# A nanobody against a rhodanese-related sulfurtransferase

A tyrosine, able both to pack against greasy side chains and to form hydrogen bonds, sits in a loop beside the strands that make up most of this binding site. It belongs to the target, a rhodanese-related sulfurtransferase from Bacteroidota, possibly one domain of a larger protein.

Target sequence: MEIIKWLENWFSSHCNGDWEHENPLIIQSTSNPGWSIIINLSETYLQDLNIEYFLIETSETEWYGYSIKNEQFKAAGDPTKLHFLLELFKKIVEDNS

Starting nanobody (VHH): EVQLVESGGGLVQPGGSLRLSCAASGFLSGFNVRIGWVRRAPGKGEELVAYINPFFGVTDYADSVKGRFTISADISKNTAYLQMNSLRVEDTAVYYCAKGLLRGGGAFDHWGQGTLVTVSS

Predicted structure:
């Protein structure tokens, strides 16, 4: 609940009639099974941020990874990680504001 | 069950090129996995030639093939590729496609049948 509202506000704060046309936010289930998230960061305060690919995989069912490259936040995780990955994005935004 | 089928092997002269394909009957669409090529030459052990994580676009190569081989994947076709250029006699081997978990260095858990590449004049 709280994280979804935060994400709505973050997205809404960047909408200007043009940005949202070019910068889709994509959340997708994957056949691992798991989740993937792609958030475009062009023309945001994060557009120049670079975070090297990071992966934690403690088992076939406990894993996640993320990166920021080419003005995109990319993240993936097992089926229980959607909330966690969104909180991770929020933390990155807040730590770089 | 995931099955991996290699193709594209054959006989080629030194300096030539081949493109290997690895078709997956399961899901490369869950691409938080590692797809790789491993080769076995006569009388030698296995060598990890290259791997890719398609979602993050992370690749790595054995030193012996850097600058000559390129690994790629087409998620929509459930297929990984190995473009092999400037081939040498020492590249002669059976090449296997393999799939594993996301971590680098982890064991591969699914293997193809192998495709023979012979480089000779």
């Amino acid at each position: 609940m709280e994280i979804i509202k935060w994400l709505e506000n973050w997205f809404s704060s960047h909408c200007n009639g043009d940005w949202e046309h070019e910068n889709p936010l994509i959340i997708q289930s994957t056949s691992n099974p798991g989740w993937s998230i792609i958030i475009n960061l062009s023309e945001t305060y994060l557009q120049d941020l670079n975070i090297e690919y990071f992966l934690i995989e403690t088992s076939e069912t406990e894993w996640y990874g993320y990166s920021i490259k080419n003005e995109q936040f990319k993240a993936a995780g097992d089926p229980t990680k959607l909330h966690f990955l969104l909180e991770l994005f929020k933390k990155i935004v807040e730590d770089n504001s | 069950e995931v099955q991996l089928v290699e193709s594209g092997g054959g006989l080629v002269q030194p300096g030539g090129s081949l493109r290997l394909s690895c078709a997956a009957s399961g899901f490369l669409s869950g691409f938080n996995v590692r797809i790789g090529w491993v080769r076995r030459a006569p009388g030698k052990g296995e060598e990890l030639v290259a791997y890719i994580n398609p979602f993050f676009g992370v690749t790595d190569y054995a030193d012996s093939v850097k600058g000559r081989f390129t690994i790629s994947a087409d998620i929509s076709k459930n297929t990984a590729y190995l473009q092999m250029n400037s081939l040498r006699v020492e590249d002669t081997a059976v090449y296997y496609c393999a799939k594993g978990l996301l971590r680098g260095g982890g064991a591969f858990d699914h293997w193809g049948q192998g495709t023979l590449v012979t480089v000779s004049s």

All structures and binding effects here are computed, not measured. Numbering runs sequentially along each chain and follows no antibody scheme. Each variant is made from, and compared with, the best design so far, called the incumbent.

## Across the binding loops

Is L101R predicted to bind less well than the incumbent? Binder Leu101, in CDR3, has no lasting contact with the target.

Result: Yes, less well. The variant cannot be placed reliably, and the contacts do not explain the loss.

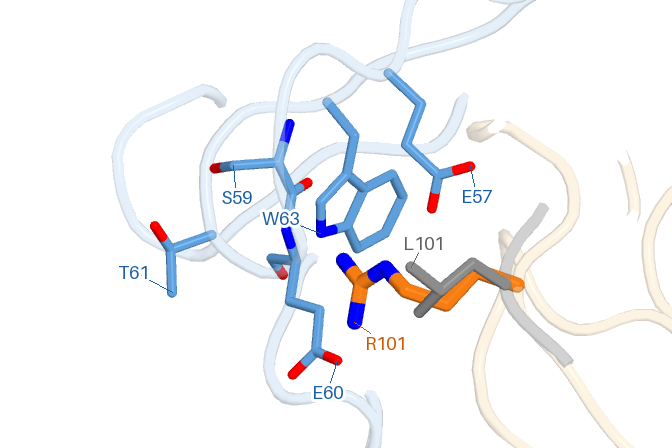
L101R is laid onto the earlier pose near target Glu57, Glu60 and Trp63, with the old side chain gray, the new one orange and target residues blue. Throughout, dashed lines are the polar contacts of just the one model drawn; a bond that most other predictions lack is treated as absent in the text.

Is F27P expected to hold on as well as the incumbent? Binder Phe27, in CDR1, only grazes target Ser31.

Result: No, its predicted hold is weaker. Its pose is uncertain, but proline restricts the backbone and may distort the loop.

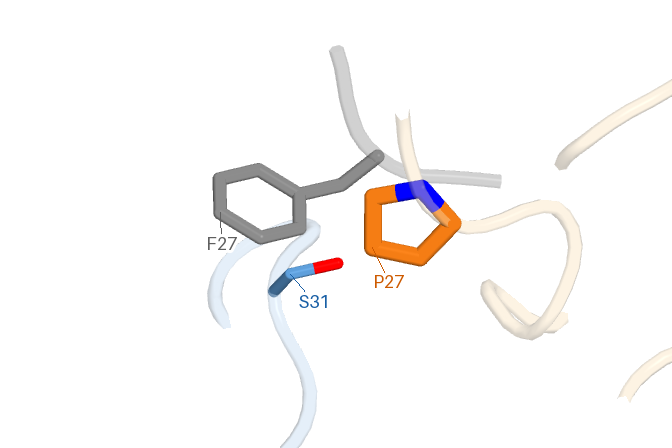
F27P is shown beside target Ser31.

Should F55L be a priority to make? Binder Phe55, in CDR2, lies against target Ser36, Ile38, Lys74 and Ala75, with a backbone hydrogen bond to Lys74.

Result: No, predicted binding falls. No dependable pose emerges; leucine probably covers these strands less fully than a flat ring.

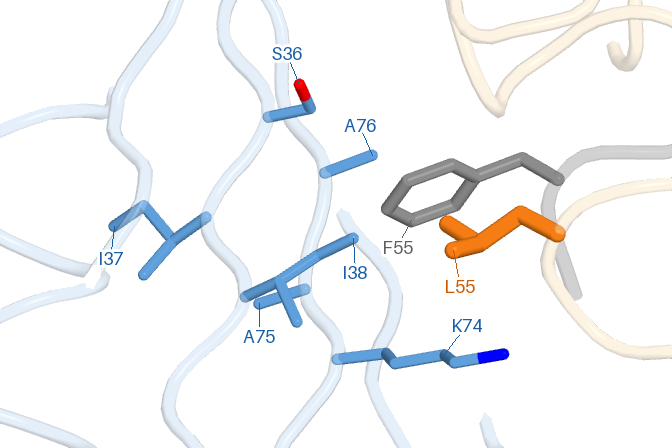
F55L is shown with target Ser36, Ile38, Lys74 and Ala75.

Is V58A predicted to bind less well? Binder Val58, in CDR2, rests on the target's loop tyrosine, Tyr53.

Result: Yes, less well. The placement is unclear, though alanine may be too short to reach the ring.

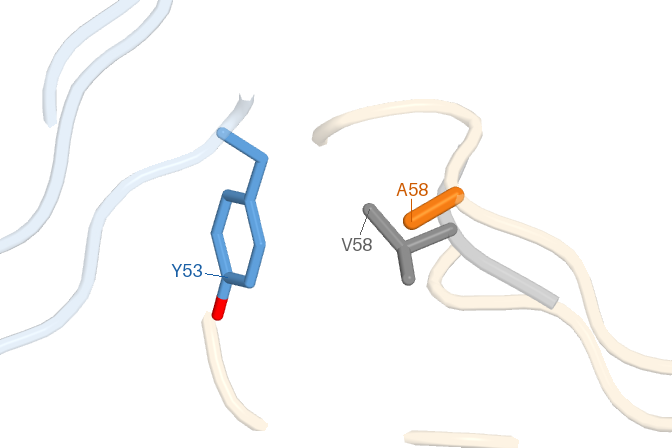
V58A is shown beside target Tyr53.

Does G30D keep the incumbent's predicted hold? Binder Gly30, in CDR1, brushes target Thr30 and Ser31.

Result: No, its modelled hold weakens. The geometry is unresolved, but the loop may need glycine's flexibility or lack room for a charged side chain.

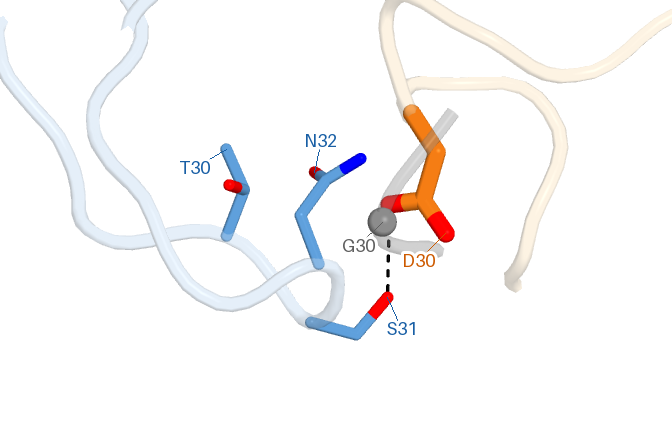
G30D is shown with target Thr30, Ser31 and Asn32.

Does N53W deserve priority? Binder Asn53, in CDR2, makes only glancing contact with target Tyr53.

Result: No, expected binding drops. There is no trustworthy pose to inspect; tryptophan may simply be too bulky here.

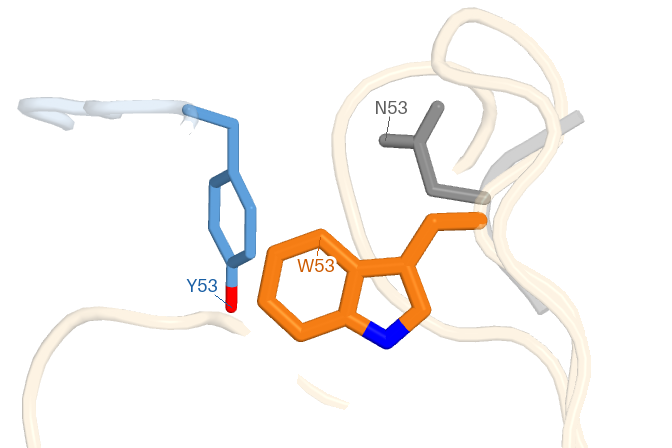
N53W is shown beside target Tyr53.

Is F55Y expected to bind less well? It adds a hydroxyl to binder Phe55, whose ring meets target Ser36, Ile38, Lys74 and Ala75.

Result: Yes, predicted binding is weaker. The pose is unsettled, but burying a hydroxyl without a partner could be costly.

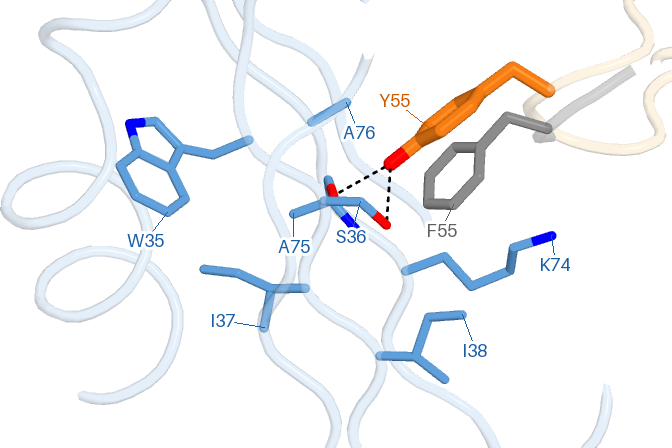
F55Y is shown with target Ser36, Ile38, Lys74 and Ala75.

Is G57D predicted to hold on as well as before? Binder Gly57, in CDR2, makes no consistent target contact.

Result: Yes, and even better, so G57D joins the incumbent. Asp57 forms a salt bridge with target Lys74. The likely benefit is a complementary charge for a lysine that the neighboring binder rings already press against.

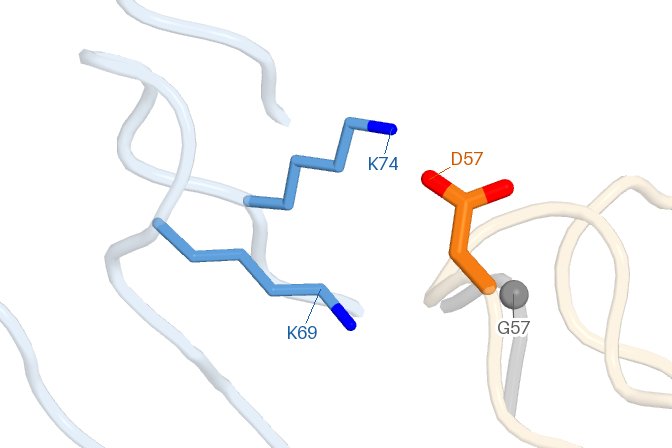
G57D is shown with target Lys69 and Lys74.

## The strand face and its edges

Should F27Y be a priority? Binder Phe27 has only marginal contact with target Ser31.

Result: No, predicted binding falls even though the ring is kept. No clear pose emerges, leaving the cost of the hydroxyl unexplained.

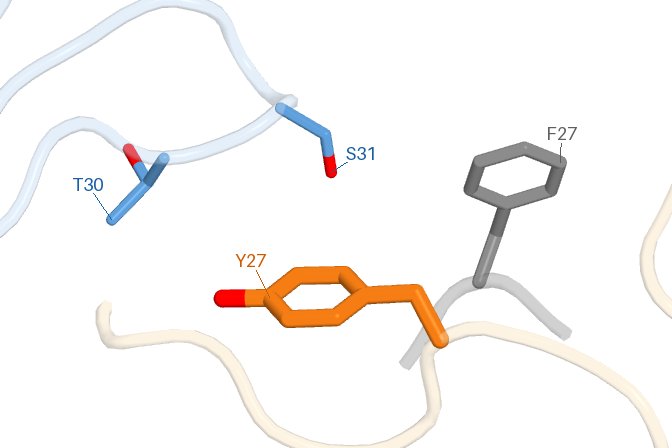
F27Y is shown with target Thr30 and Ser31.

Is L102W predicted to bind less well than the incumbent? Binder Leu102, in CDR3, nestles against target Leu55 and Trp63.

Result: Yes, less well. Trp102 still meets target Leu55 and adds a hydrogen bond to Tyr53, but loses Trp63. The new bond apparently does not make up for leucine's hydrophobic fit.

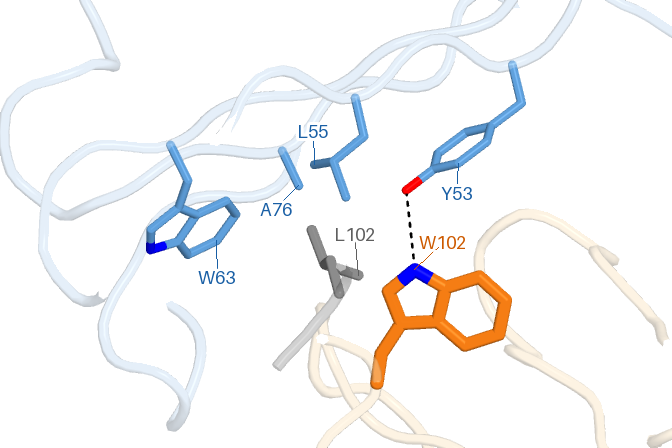
L102W is shown with target Tyr53, Leu55 and Trp63.

With Asp57 now in the binder, does F55L preserve the predicted hold? Phe55 still covers target Ser36, Ile38, Lys74 and Ala75 and keeps its backbone bond to Lys74.

Result: No, the computed hold is far weaker, with no reliable pose. The nearby aspartate seems unable to compensate for losing the ring.

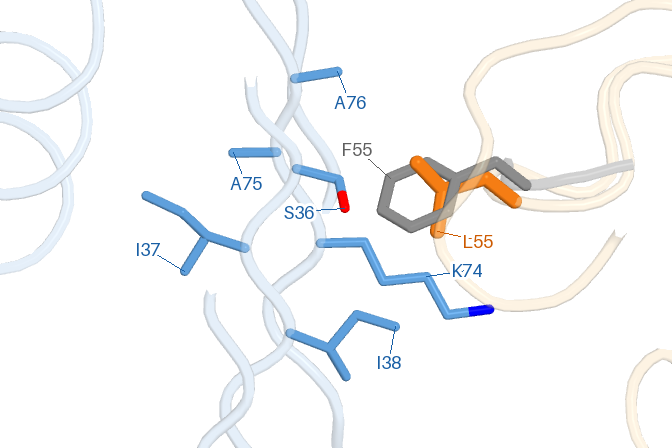
F55L is shown against target Ser36, Ile38, Lys74 and Ala75.

Is G104Q worth prioritizing? Binder Gly104, in CDR3, has no persistent target contact.

Result: No, expected binding declines. Gln104 gains a backbone hydrogen bond to target Glu57, so the contacts do not account for the loss. Glycine's flexibility may matter to this loop.

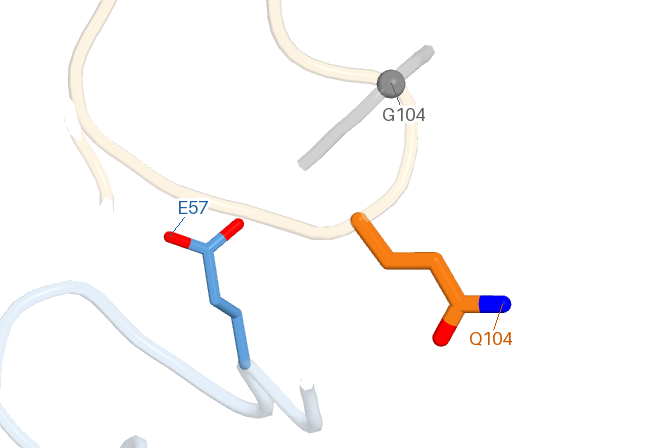
G104Q is shown near target Glu57, with the old binder laid onto the new pose.

Is F55W predicted to bind less well? It enlarges the binder ring that sits on target Ser36, Ile38, Lys74 and Ala75.

Result: Yes, far less well, and its placement is uncertain. Since leucine and tyrosine also lose, this patch seems to suit a nonpolar ring of phenylalanine's size.

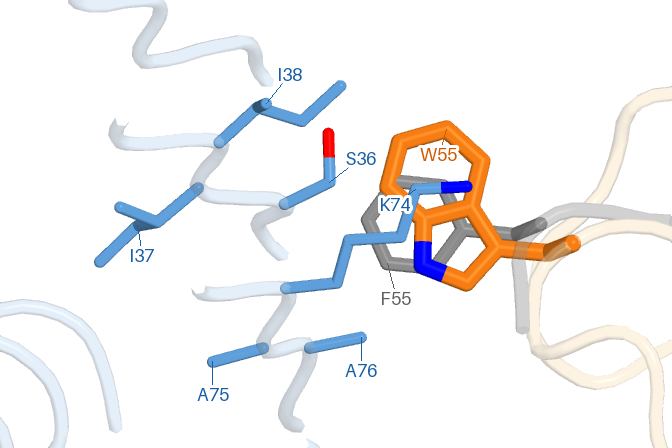
F55W is shown with target Ser36, Ile38, Lys74 and Ala75.

## Around target Ser31 and Asn32

Is F31Q expected to hold on as well as the incumbent? Binder Phe31, in CDR1, just skims target Gln28.

Result: Yes, its predicted hold improves, and F31Q is carried forward. Gln31 lies against target Thr30 and hydrogen-bonds to both the side chain and backbone of Ser31. The pose shifts, giving binder Gly30 a backbone hydrogen bond to target Ser36 and bringing binder Leu101 against target Asn32. An amide plausibly suits this polar edge better than a greasy ring, though the shift may also contribute.

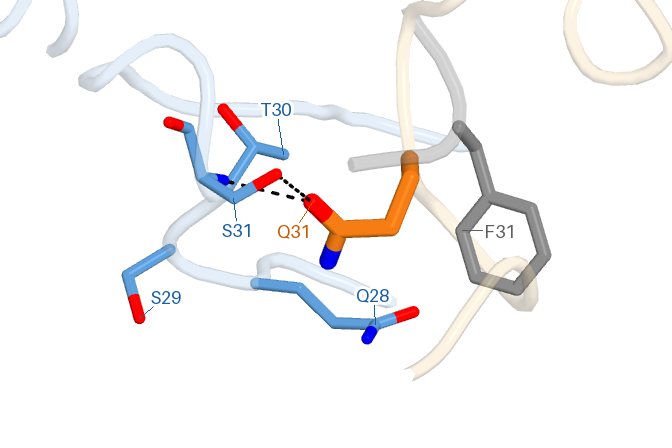
F31Q is shown with target Gln28, Thr30 and Ser31.

Should L101Q be a priority? Binder Leu101 now leans on target Asn32.

Result: There is no particular reason, as predicted binding is about the same, and the incumbent stays. Gln101 hydrogen-bonds to target Asn32, apparently an even trade for the packing.

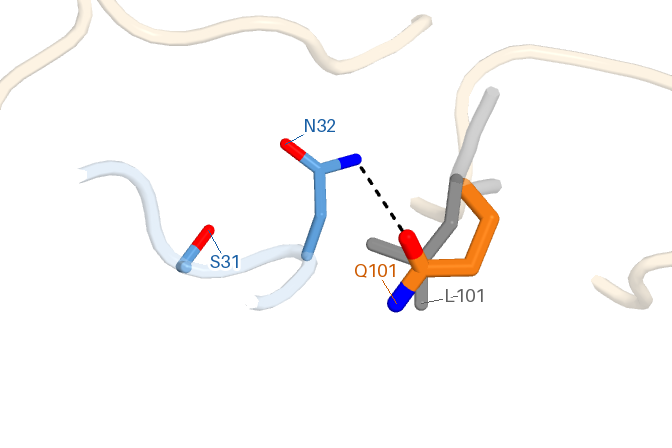
L101Q is shown with target Ser31 and Asn32.

Is L101W predicted to bind less well? It puts a large ring where binder Leu101 meets target Asn32.

Result: No, about as well, and leucine is retained. Trp101 spreads over target Ser31 and Asn32, but covering more of this polar loop seems to add little.

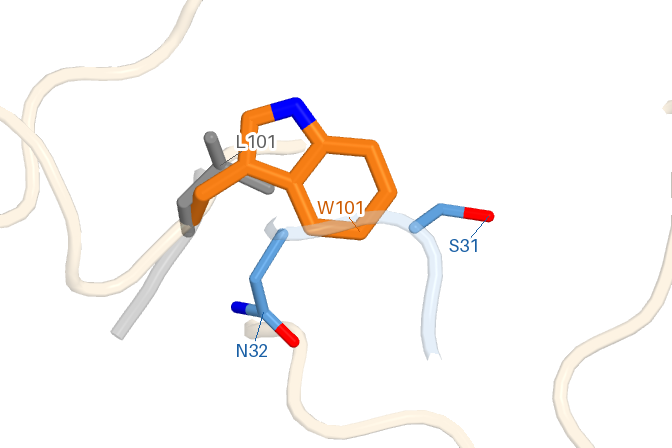
L101W is shown with target Ser31 and Asn32.

## CDR2 beside target Tyr53

Does N53I maintain the predicted hold? In the incumbent, binder Asn53 has no stable target contact.

Result: Yes, the modelled hold is even better, and N53I enters the incumbent. Ile53 packs against target Tyr53. The backbone of binder Gly30 trades its hydrogen bond to target Ser36 for bonds to Ser31, and binder Asp57 gains a backbone bond to target Lys69. Binder Gln31 loses its packing against target Thr30 and a hydrogen bond to Ser31.

A medium-sized hydrophobic side chain may fit the tyrosine where tryptophan does not, although those mutations are tested in different incumbents.

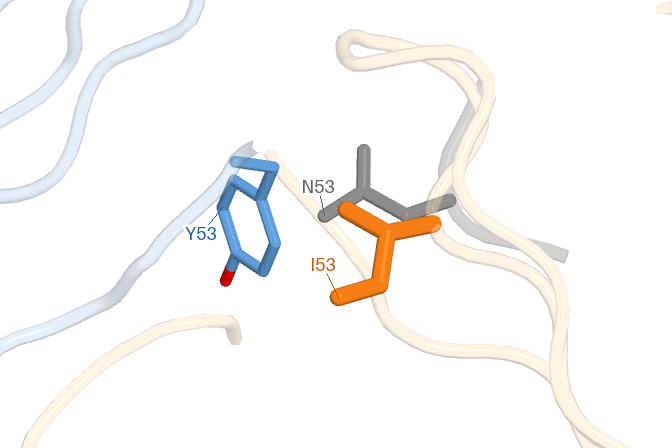
N53I is shown beside target Tyr53.

Does F56M deserve priority? Binder Phe56 contacts target Tyr53, Gly65, Tyr66, Lys74, Ala75 and Ala76, with a backbone hydrogen bond to Lys69.

Result: No, predicted binding falls. Met56 keeps most of the packing but loses target Tyr53 and the Lys69 bond. Hydrogen bonds appear from binder Gln31 to target Ser31 and from binder Asn32 to target Ser36, yet they seem not to replace what the aromatic ring provides.

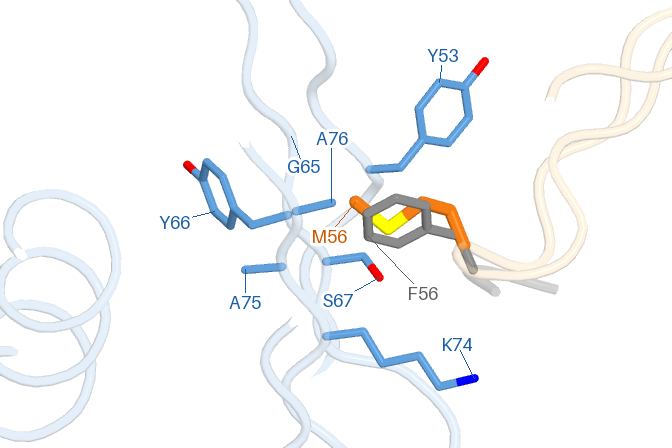
F56M is shown with target Tyr53, Gly65, Tyr66, Lys74, Ala75 and Ala76.

## The whole interface

The best design of the series carries F31Q, N53I and G57D. It is predicted to bind far better than the start, and its interface is modelled with moderate confidence.

Final sequence: EVQLVESGGGLVQPGGSLRLSCAASGFLSGQNVRIGWVRRAPGKGEELVAYIIPFFDVTDYADSVKGRFTISADISKNTAYLQMNSLRVEDTAVYYCAKGLLRGGGAFDHWGQGTLVTVSS

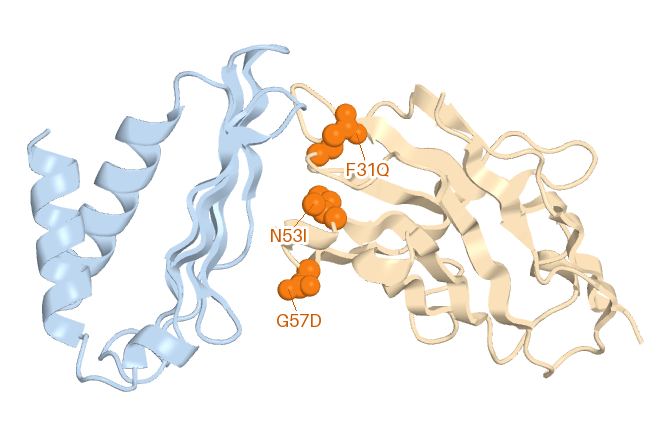
The final complex shows the target in pale blue and the binder in pale orange, with side chains that differ from the start as orange spheres.

The predictions favor an interface carried by the binder's CDR2. Phe55 and Phe56 lay aromatic rings on the target's strands, Ile53 and Val58 set branched hydrophobic side chains against target Tyr53, and Asp57 offers a negative charge to target Lys74.

In CDR1, they favor keeping Phe27 and Gly30 and placing a polar Gln31 beside target Ser31. In CDR3, they favor keeping Leu102 and Gly104. In the final model, binder Leu102 and Gly105 make backbone hydrogen bonds to target Asn32 and Glu57, respectively, while binder Arg103 rests on target Trp63. Binder position 101 accepts glutamine or tryptophan without gain, although arginine fares worse in the starting design.

The predictions argue against resizing binder Phe55 or giving it a hydroxyl, removing the ring at 56, shortening Val58, putting tryptophan at 53 or 102, and introducing aspartate at 30 or glutamine at 104.